# Redesigning a nanobody against a YbaB/EbfC protein

The starting design is a 124-residue nanobody that lays its CDR3 loop along a strand of the target, a bacterial nucleoid-associated protein of the YbaB/EbfC family. All structures here are computer models, and every effect on binding is predicted from them rather than measured.

Target sequence: MTSLSQAKDLFRMQREAKKVRKLLKKIHVEAEAEGVKVVVNGEQEVVSIEIAEEVPRESIAPRLIDALNRALKKAQVVAAEQMQGVLGDMGLPTEEGMRGLGK

Starting nanobody: QVQLVESGGGLVQAGGSLKVSCAASGRTSGNLPTAWFRQAPGKEREFVSGISSSGSTYYADSVKGRFTISRDNTKNTVSLQMDSLKPEDTAVYYCAASTGDSWWASEPQVYKYWGQGTQVTVSS

Computed backbone of the complex, before any changes:
């Protein structure tokens, strides 16, 4: 394998990675902890936080931490599941078949 | 399989209102993340509104304040109430759904199920 061939493959992979990241930003995942609701995207960016008026002040931080961590973790799973067909169409390997997600 | 059927399209004057509905049938394990997309002639399909499996609602900027998405779990129906309609809203409206919970997307490629579309025409 030549170094020129390796360089062409790397440029192609970078271009496809940028396309995947753009698609992931359009996927949104939500989680809620007793009146505290968060939305993150498939790039694991926090998109919004909503806190109901009845949530006690001392409860905001712990509920926010819980909701954010669950949303961020789920964003990885949802992105992998919903992008599996898209990645296959781009000729990229998918890890969903290796995870055994037969549910 | 899930089948989606849109209804409620038609002709309406600018400033008027119209409600389109999307009925889901088949095997489902709960509320599906559902979205409305629209496509005008010669343009790409664009996101209009979505509702997550938990009932959270989302809107494109161009329709915020004019359109309201809602879900009726007893009828397995997602509806889009369209008020203050403009000629620019003229399009075929498609409902789309996928699987999973607590997510939604503004990207049509991630939705597994699609209806056949319903025409909405807004005359001036």
């Amino acid at each position: 394998m030549t170094s020129l061939s390796q360089a062409k493959d790397l440029f192609r992979m970078q271009r496809e990675a940028k396309k995947v990241r753009k698609l992931l930003k359009k996927i949104h995942v939500e989680a809620e902890a007793e009146g505290v609701k968060v939305v993150v995207n498939g790039e694991q960016e926090v998109v919004s936080i909503e806190i109901a008026e009845e949530v006690p002040r001392e409860s905001i931080a712990p509920r926010l931490i819980d909701a954010l961590n669950r949303a961020l973790k789920k964003a990885q799973v949802v992105a992998a599941e919903q992008m599996q067909g898209v990645l296959g169409d781009m000729g990229l390997p998918t890890e969903e078949g290796m995870r055994g997600l037969g549910k | 399989q899930v089948q989606l059927v849109e209804s409620g399209g038609g002709l309406v004057q600018a400033g008027g209102s119209l409600k389109v509905s999307c009925a889901a049938s088949g095997r489902t394990s709960g509320n599906l993340p559902t979205a409305w997309f629209r496509q005008a002639p010669g343009k790409e399909r664009e996101f209009v509104s979505g509702i997550s499996s938990s009932g959270s609602t989302y809107y494109a900027d161009s329709v915020k304040g004019r359109f309201t998405i809602s879900r009726d779990n007893t009828k397995n129906t997602v509806s889009l109430q369209m008020d203050s309609l403009k000629p620019e809203d003229t399009a075929v409206y498609y409902c789309a759904a996928s699987t999973g919970d607590s997510w939604w997307a503004s990207e049509p490629q991630v939705y597994k199920y699609w209806g056949q579309g319903t025409q909405v025409t807004v005359s001036s």

Numbering is sequential along each chain and follows no antibody scheme. Residues belong to the nanobody unless marked as the target's.

In CDR3, Ser102, Trp104 and Ser106 pair backbone to backbone with target Glu30, His28 and Lys26, while Trp103, Glu107 and Val110 reach the neighbouring helices. From CDR2, Ser52, Ser54 and Ser56 hydrogen-bond to target Glu30. Each mutant is compared with its parent, the best design so far.

## Ala105 to Tyr

Ala105 rests against target Ile27. What happens with a large aromatic side chain here?

Result: The mutation is predicted to be deleterious. No reliable pose emerges, but tyrosine may be too bulky so close to the target strand.

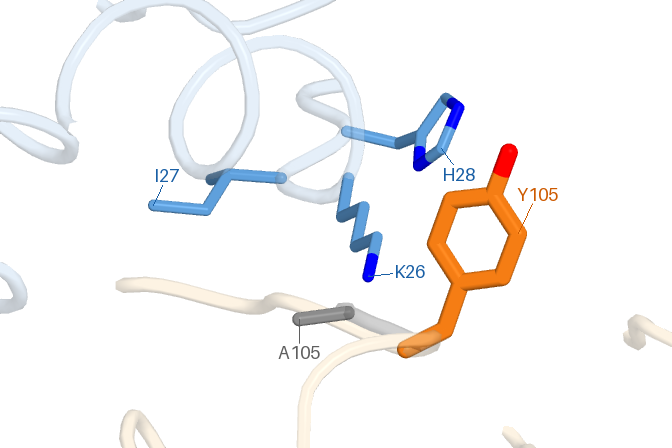
Ala105 to Tyr, laid onto the parent's pose, with the old side chain gray, the new one orange, and target Lys26, Ile27 and His28 blue. Here and below, any dashes link polar atoms that lie close in one sampled model; the description keeps to bonds found in a majority of the models.

## Ser102 to Pro

Ser102 lies against target Glu30 and pairs with its backbone. How does proline fare?

Result: The mutant is a poorer predicted binder, and its placement is uncertain. Proline restricts the backbone and lacks an amide hydrogen, which probably disturbs the pairing.

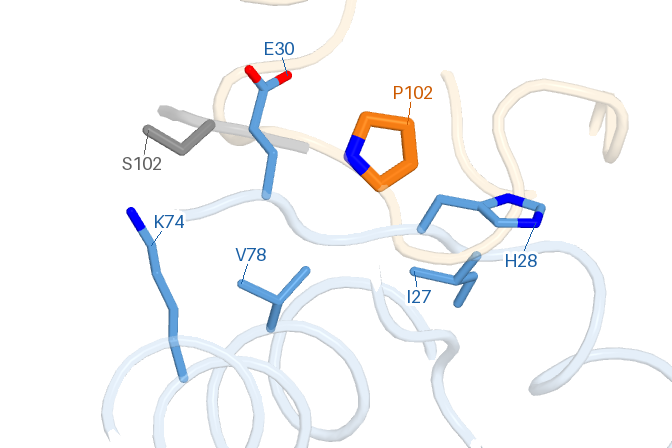
Ser102 to Pro, laid onto the parent's pose, near target His28, Glu30 and Lys74.

## Ala105 to Leu

Does leucine, hydrophobic and smaller than tyrosine, suit the place of Ala105 against target Ile27?

Result: This mutant is expected to be a weaker binder. It too lacks a dependable pose, suggesting that position 105 has little spare room.

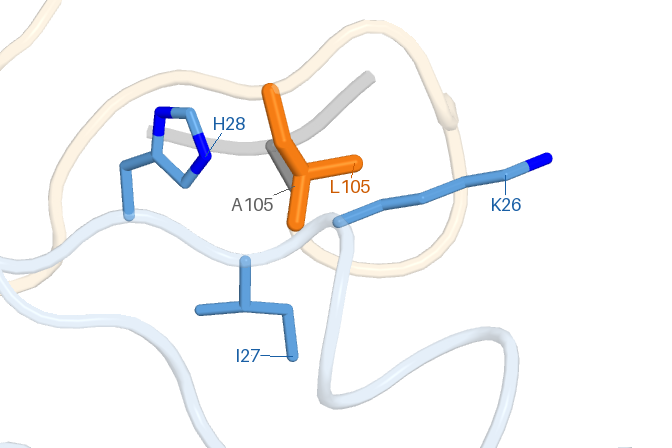
Ala105 to Leu beside target Lys26, Ile27 and His28.

## Glu107 to Met

Glu107 touches target Leu23 and Lys26, forming a salt bridge with the lysine. What does uncharged methionine do?

Result: The mutation is predicted to be neutral, and the parent stays. Met107 contacts target Leu23, Lys26 and Ile27, while Val110 loses target Ile27. New packing may offset the lost interactions.

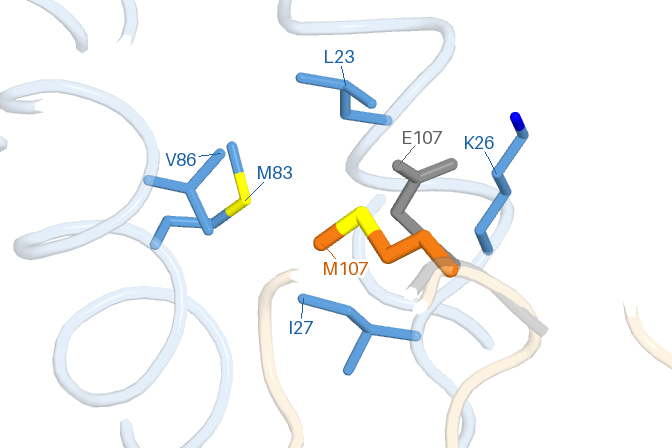
Glu107 to Met with target Leu23, Lys26 and Ile27.

## Ser98 to Thr

Ser98 hydrogen-bonds to target Gln82. Does threonine's extra methyl group matter?

Result: The modelled interface fares about the same, so the parent is retained. Thr98 has no lasting target contact, Trp103 trades target Gln82 for target Ile27, and Tyr58 gains a hydrogen bond to target Glu30. These shifts may cancel out.

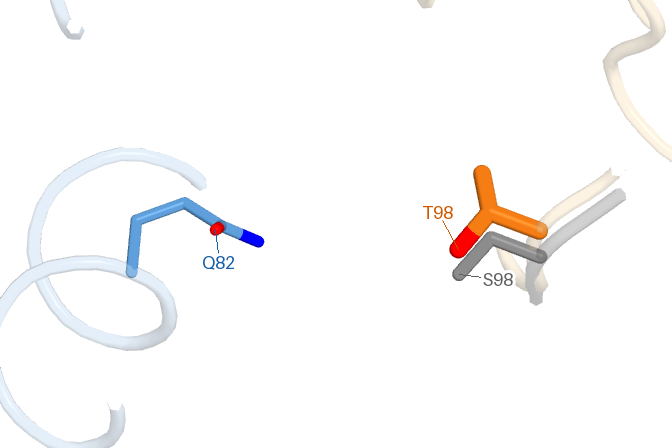
Ser98 to Thr near target Gln82.

## Ser56 to Arg and Trp103 to Leu

Ser56 hydrogen-bonds to target Glu30 and Lys37, and Trp103 sits against target Val29, Val78 and Gln82. What follows when they become arginine and leucine?

Result: The pair is predicted to be deleterious, with no trustworthy pose. Lost hydrogen bonds or reduced packing could be responsible, and this mutant cannot separate them.

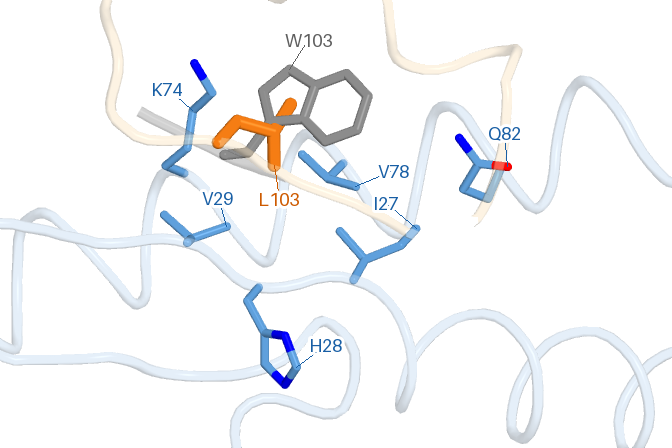
Trp103 to Leu among target Val29, Val78 and Gln82.

## Val110 to Phe

Val110 touches target Ile27 and Gln82. How does an aromatic ring fare in its place?

Result: The modelled interface improves, and this mutant becomes the parent. Phe110 keeps those contacts and adds target Leu23, Met83 and Val86. Covering this hydrophobic patch apparently outweighs the accompanying losses, as Ala105 eases off target Ile27 and Glu107 off target Leu23.

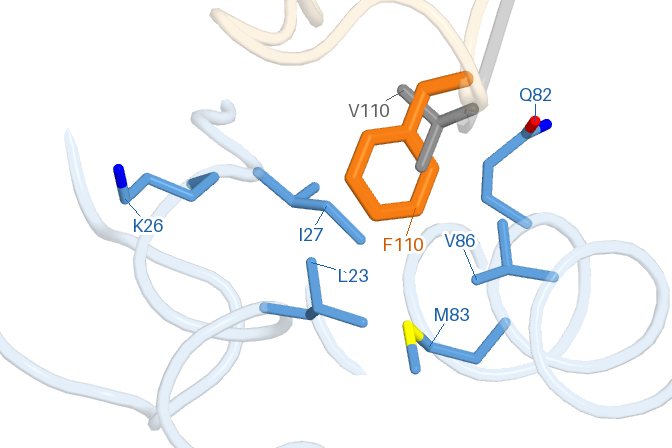
Val110 to Phe with target Leu23, Ile27, Gln82, Met83 and Val86.

## Trp103 to Val

Trp103 spans target Val29 on the strand and target Val78 and Gln82 on a helix. What is the effect of compact, branched valine?

Result: The mutant is expected to be a much weaker binder. Its pose is unresolved, but valine is probably too short to bridge these surfaces.

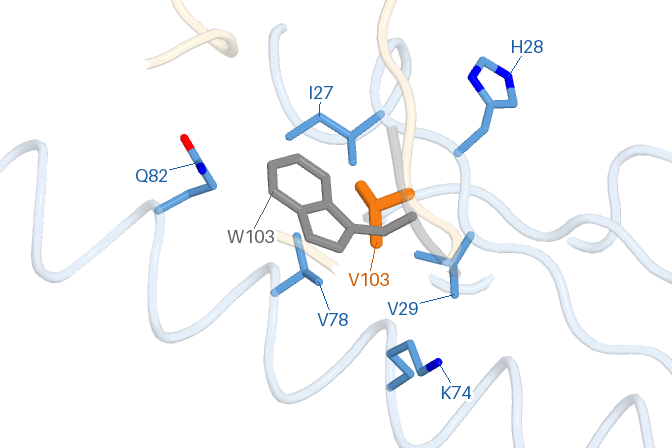
Trp103 to Val near target Val29, Val78 and Gln82.

## Trp103 to Gly

What if Trp103, against target Val29, Val78 and Gln82, becomes flexible glycine?

Result: The mutation is predicted to be strongly deleterious, again without a reliable pose. Removing the side chain likely sacrifices packing and loosens the loop.

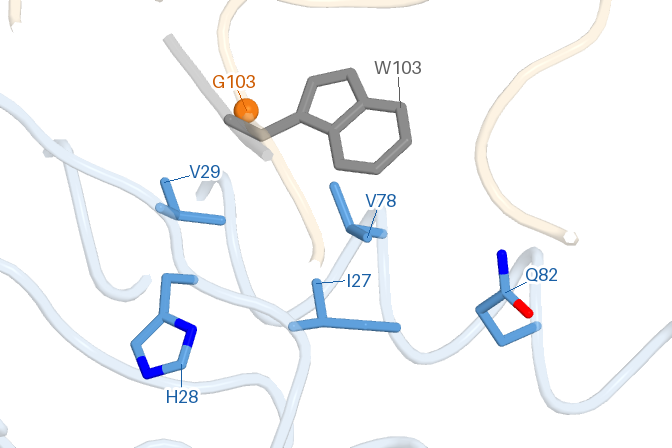
Trp103 to Gly beside target Val29, Val78 and Gln82.

## Thr57 to Ala and Ala105 to Ser

Thr57 has no lasting target contact, and Ala105 now only grazes target Lys26 and Ile27. What do alanine at 57 and serine at 105 do together?

Result: The mutant is a better predicted binder, and both mutations enter the parent. Ser105 hydrogen-bonds to the backbone of target Lys26, which Ser106 releases, and Thr99 gains a backbone hydrogen bond with target Gln82. Serine may suit a tight spot by adding a hydroxyl with little bulk. Ala57 makes no steady contact, but an indirect contribution cannot be excluded.

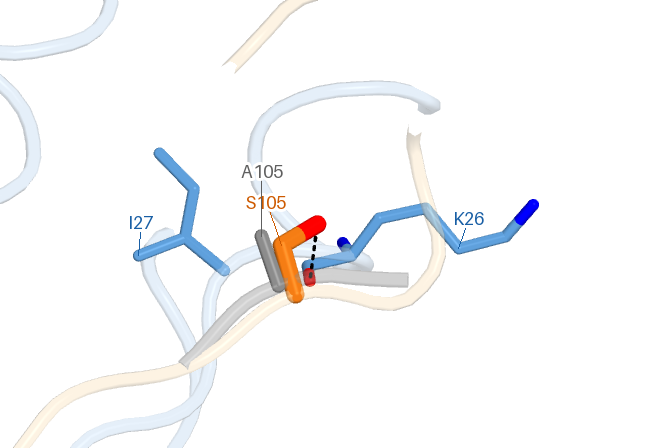
Ala105 to Ser with target Lys26 and Ile27.

## Ser52 to Gly and Ser98 to Thr

Ser52 hydrogen-bonds to target Glu30, while Ser98 now just brushes target Gln82. How do glycine at 52 and threonine at 98 compare?

Result: The modelled interface deteriorates sharply. Neither new residue holds a target contact, and Thr99 loses its bond to target Gln82. Thr98 was neutral in an earlier parent, so suspicion falls on glycine, though it is not tested alone.

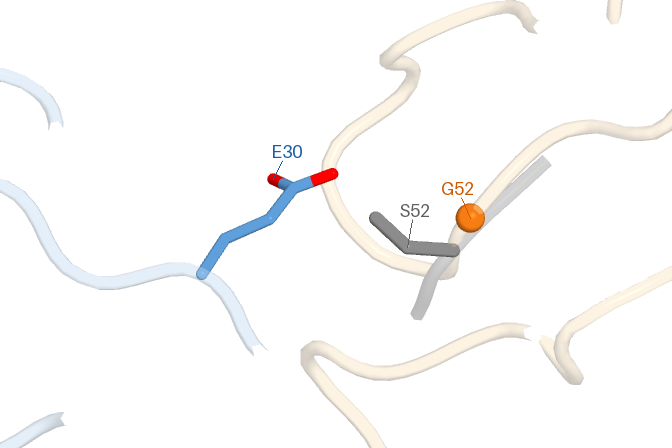
Ser52 to Gly near target Glu30.

## Phe110 to Ile

Phe110 covers target Leu23, Ile27, Gln82, Met83 and Val86. What happens with isoleucine, also hydrophobic but branched?

Result: The mutant is a poorer predicted binder. Ile110 retains only target Ile27, suggesting that this patch calls for reach as well as hydrophobicity.

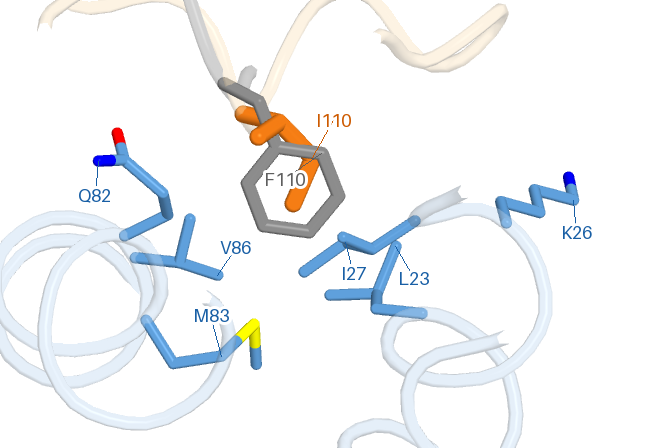
Phe110 to Ile among target Leu23, Ile27, Gln82, Met83 and Val86.

## Asp101 to Leu and Ser106 to Asp

Asp101 lightly touches target Lys74 and Val78, and Ser106 skims target Lys26. What comes of leucine at 101 and aspartate at 106?

Result: Together they are predicted to be strongly deleterious. Leu101 finds no steady partner, and Asp106 only grazes target Lys26 and His28. Thr99 loses its bond to target Gln82, and Phe110 loses target Val86. The loop may have shifted, but neither mutation can be singled out.

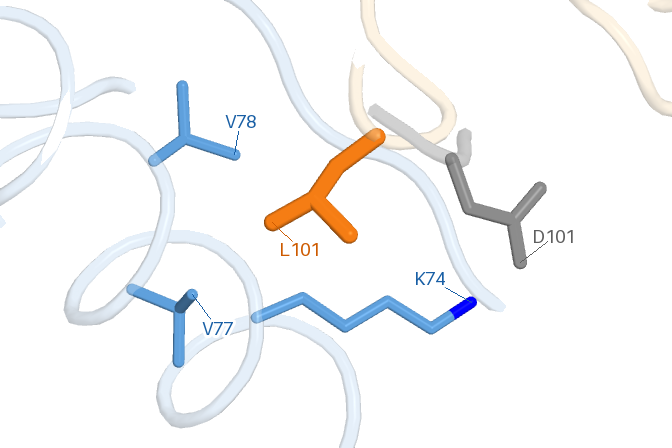
Asp101 to Leu with target Lys74, Val77 and Val78.

## Trp103 to Leu

Trp103 still lies against target Val29, Val78 and Gln82. How does leucine fare as the sole mutation?

Result: A much weaker binder is expected, and no convincing pose is found. Taken with valine and glycine, this suggests that the site needs tryptophan's broad ring system.

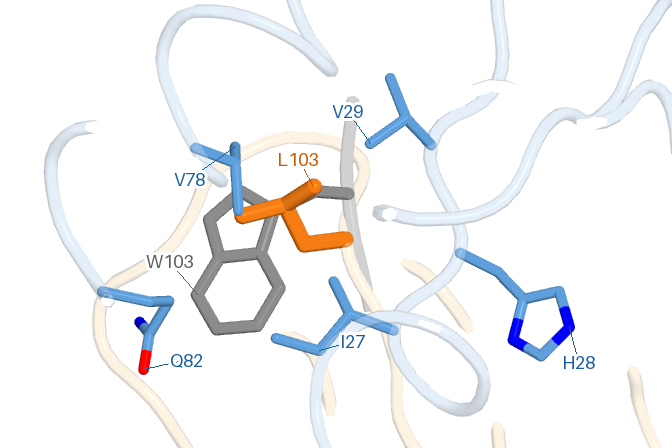
Trp103 to Leu near target Val29, Val78 and Gln82.

## Ser52 to Leu

Ser52 hydrogen-bonds to target Glu30. What does a nonpolar leucine do beside this charged residue?

Result: The mutation is predicted to be beneficial and joins the parent. Leu52 presses against target Glu30, although the serine's hydrogen bond goes, as does the bond from Thr99 to target Gln82. Glutamate has a nonpolar stem, and packing there may be worth more while other CDR2 residues supply hydrogen bonds.

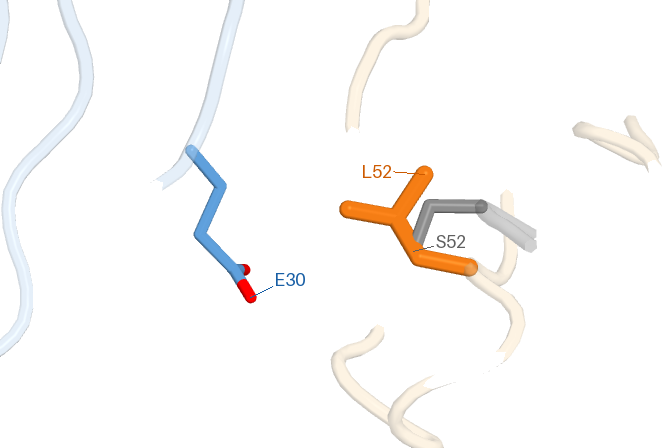
Ser52 to Leu beside target Glu30.

## Ser102 to Leu

Ser102 pairs with the backbone of target Glu30. Does a larger side chain change anything?

Result: The mutation is predicted to be neutral and is not carried forward. Leu102 keeps the pairing, and Asp101 gains a backbone hydrogen bond with target Lys74. Position 102 seems to work through its backbone, which would explain why leucine is tolerated and proline is not.

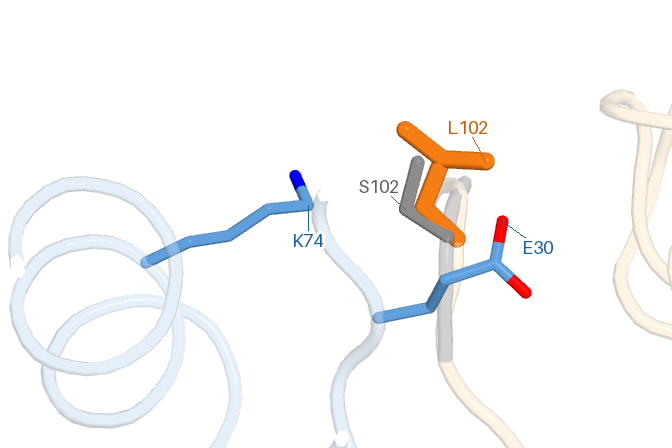
Ser102 to Leu with target Glu30 and Lys74.

## Tyr58 to Arg

In this parent, Tyr58 hydrogen-bonds to target Glu30 and leans on target Val39. How does positively charged arginine compare?

Result: The mutant is a far poorer predicted binder. Arg58 makes only glancing contact with those residues. Opposite charge apparently cannot replace a well-placed ring and hydroxyl.

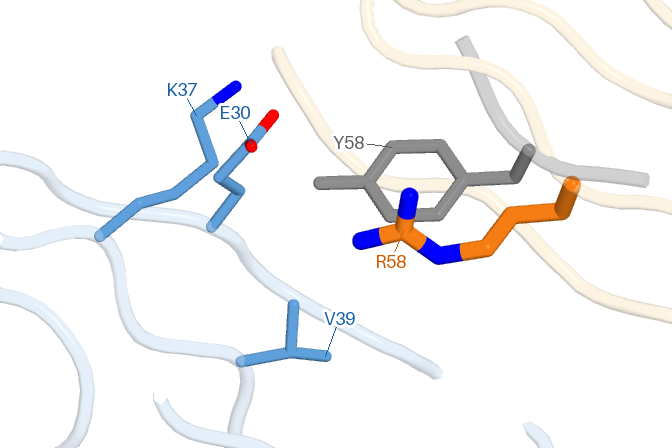
Tyr58 to Arg near target Glu30, Lys37 and Val39.

## Leu52 to Ala and Ser102 to Leu

Leu52 rests on target Glu30, whose backbone pairs with Ser102. What happens with alanine at 52 and leucine at 102?

Result: The modelled interface deteriorates. Ala52 scarcely reaches target Glu30, while Leu102 keeps the pairing and adds packing against target Glu30 and Lys74. Since Leu102 alone was neutral in this parent, shortening residue 52 is the likely cause.

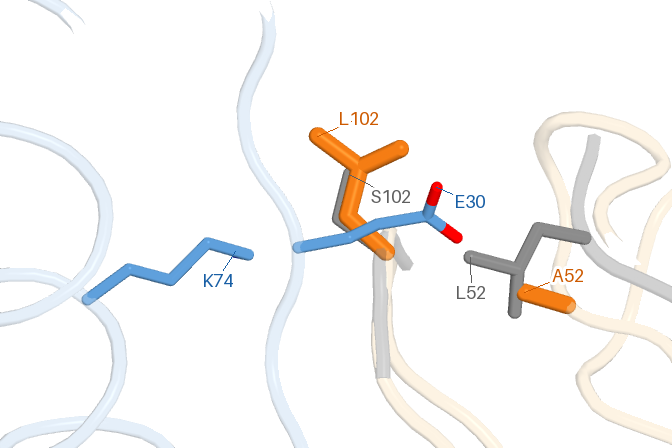
Leu52 to Ala and Ser102 to Leu with target Glu30 and Lys74.

## Phe110 to Ile alongside Leu52

Phe110 still contacts target Leu23, Ile27, Gln82, Met83 and Val86. How does isoleucine fare now that the parent carries Leu52?

Result: This time the mutation is predicted to be strongly deleterious. Ile110 keeps target Leu23, Ile27 and Gln82 but misses target Met83 and Val86. Ser105 gains contact with target Ile27, and Trp103 loses target Gln82. Shorter reach again seems costly, though the contacts do not clearly explain the larger penalty.

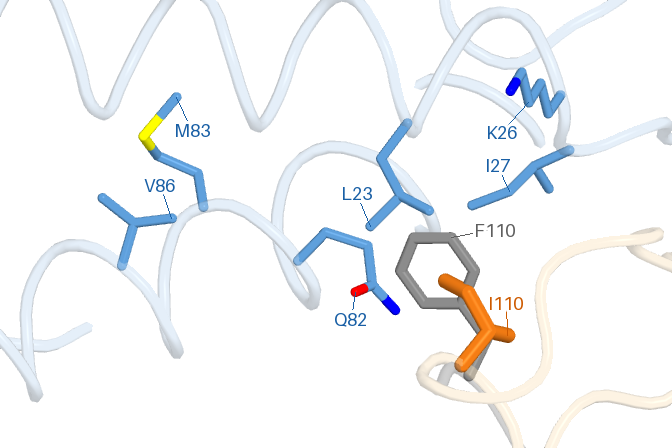
Phe110 to Ile beside target Leu23, Ile27, Gln82, Met83 and Val86.

## What this target wants from a binder

The best design combines Ser52 to Leu, Thr57 to Ala, Ala105 to Ser and Val110 to Phe. It is a far better predicted binder than the start, and its interface is modelled with moderate confidence.

Final nanobody: QVQLVESGGGLVQAGGSLKVSCAASGRTSGNLPTAWFRQAPGKEREFVSGILSSGSAYYADSVKGRFTISRDNTKNTVSLQMDSLKPEDTAVYYCAASTGDSWWSSEPQFYKYWGQGTQVTVSS

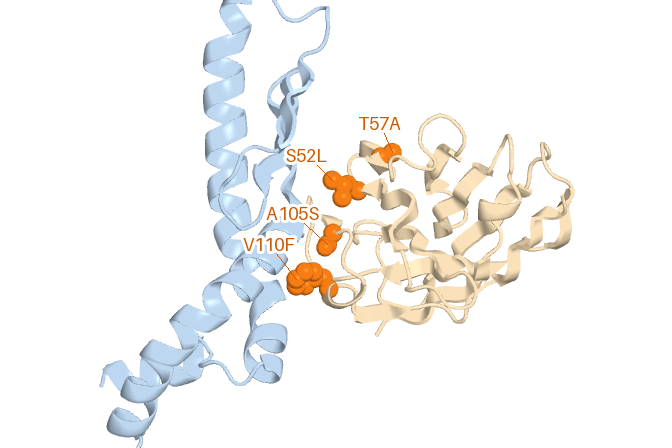
The final complex, with the target pale blue, the nanobody pale orange and the side chains that differ from the start as orange spheres.

The predictions favor a CDR3 that pairs with the target strand through the backbones of residues 102 and 104 and anchors itself with large aromatic side chains. Trp103 bridges target Val29, Val78 and Gln82, while Phe110 covers the hydrophobic patch of target Leu23, Ile27, Met83 and Val86. Position 105 suits a small residue such as serine or alanine. Asp101 and Glu107 form salt bridges with target Lys74 and Lys26, although the charge at 107 appeared dispensable in the starting design.

In CDR2, the predictions favor surrounding target Glu30 with packing from Leu52 and hydrogen bonds from Ser54, Ser56 and Tyr58, with the tyrosine also resting on target Val39.

They argue against smaller side chains at 103 or 110, bulk at 105, proline at 102 and arginine at 58. On the less direct evidence of double mutants, they also disfavor glycine or alanine at 52, and leucine at 101 combined with aspartate at 106.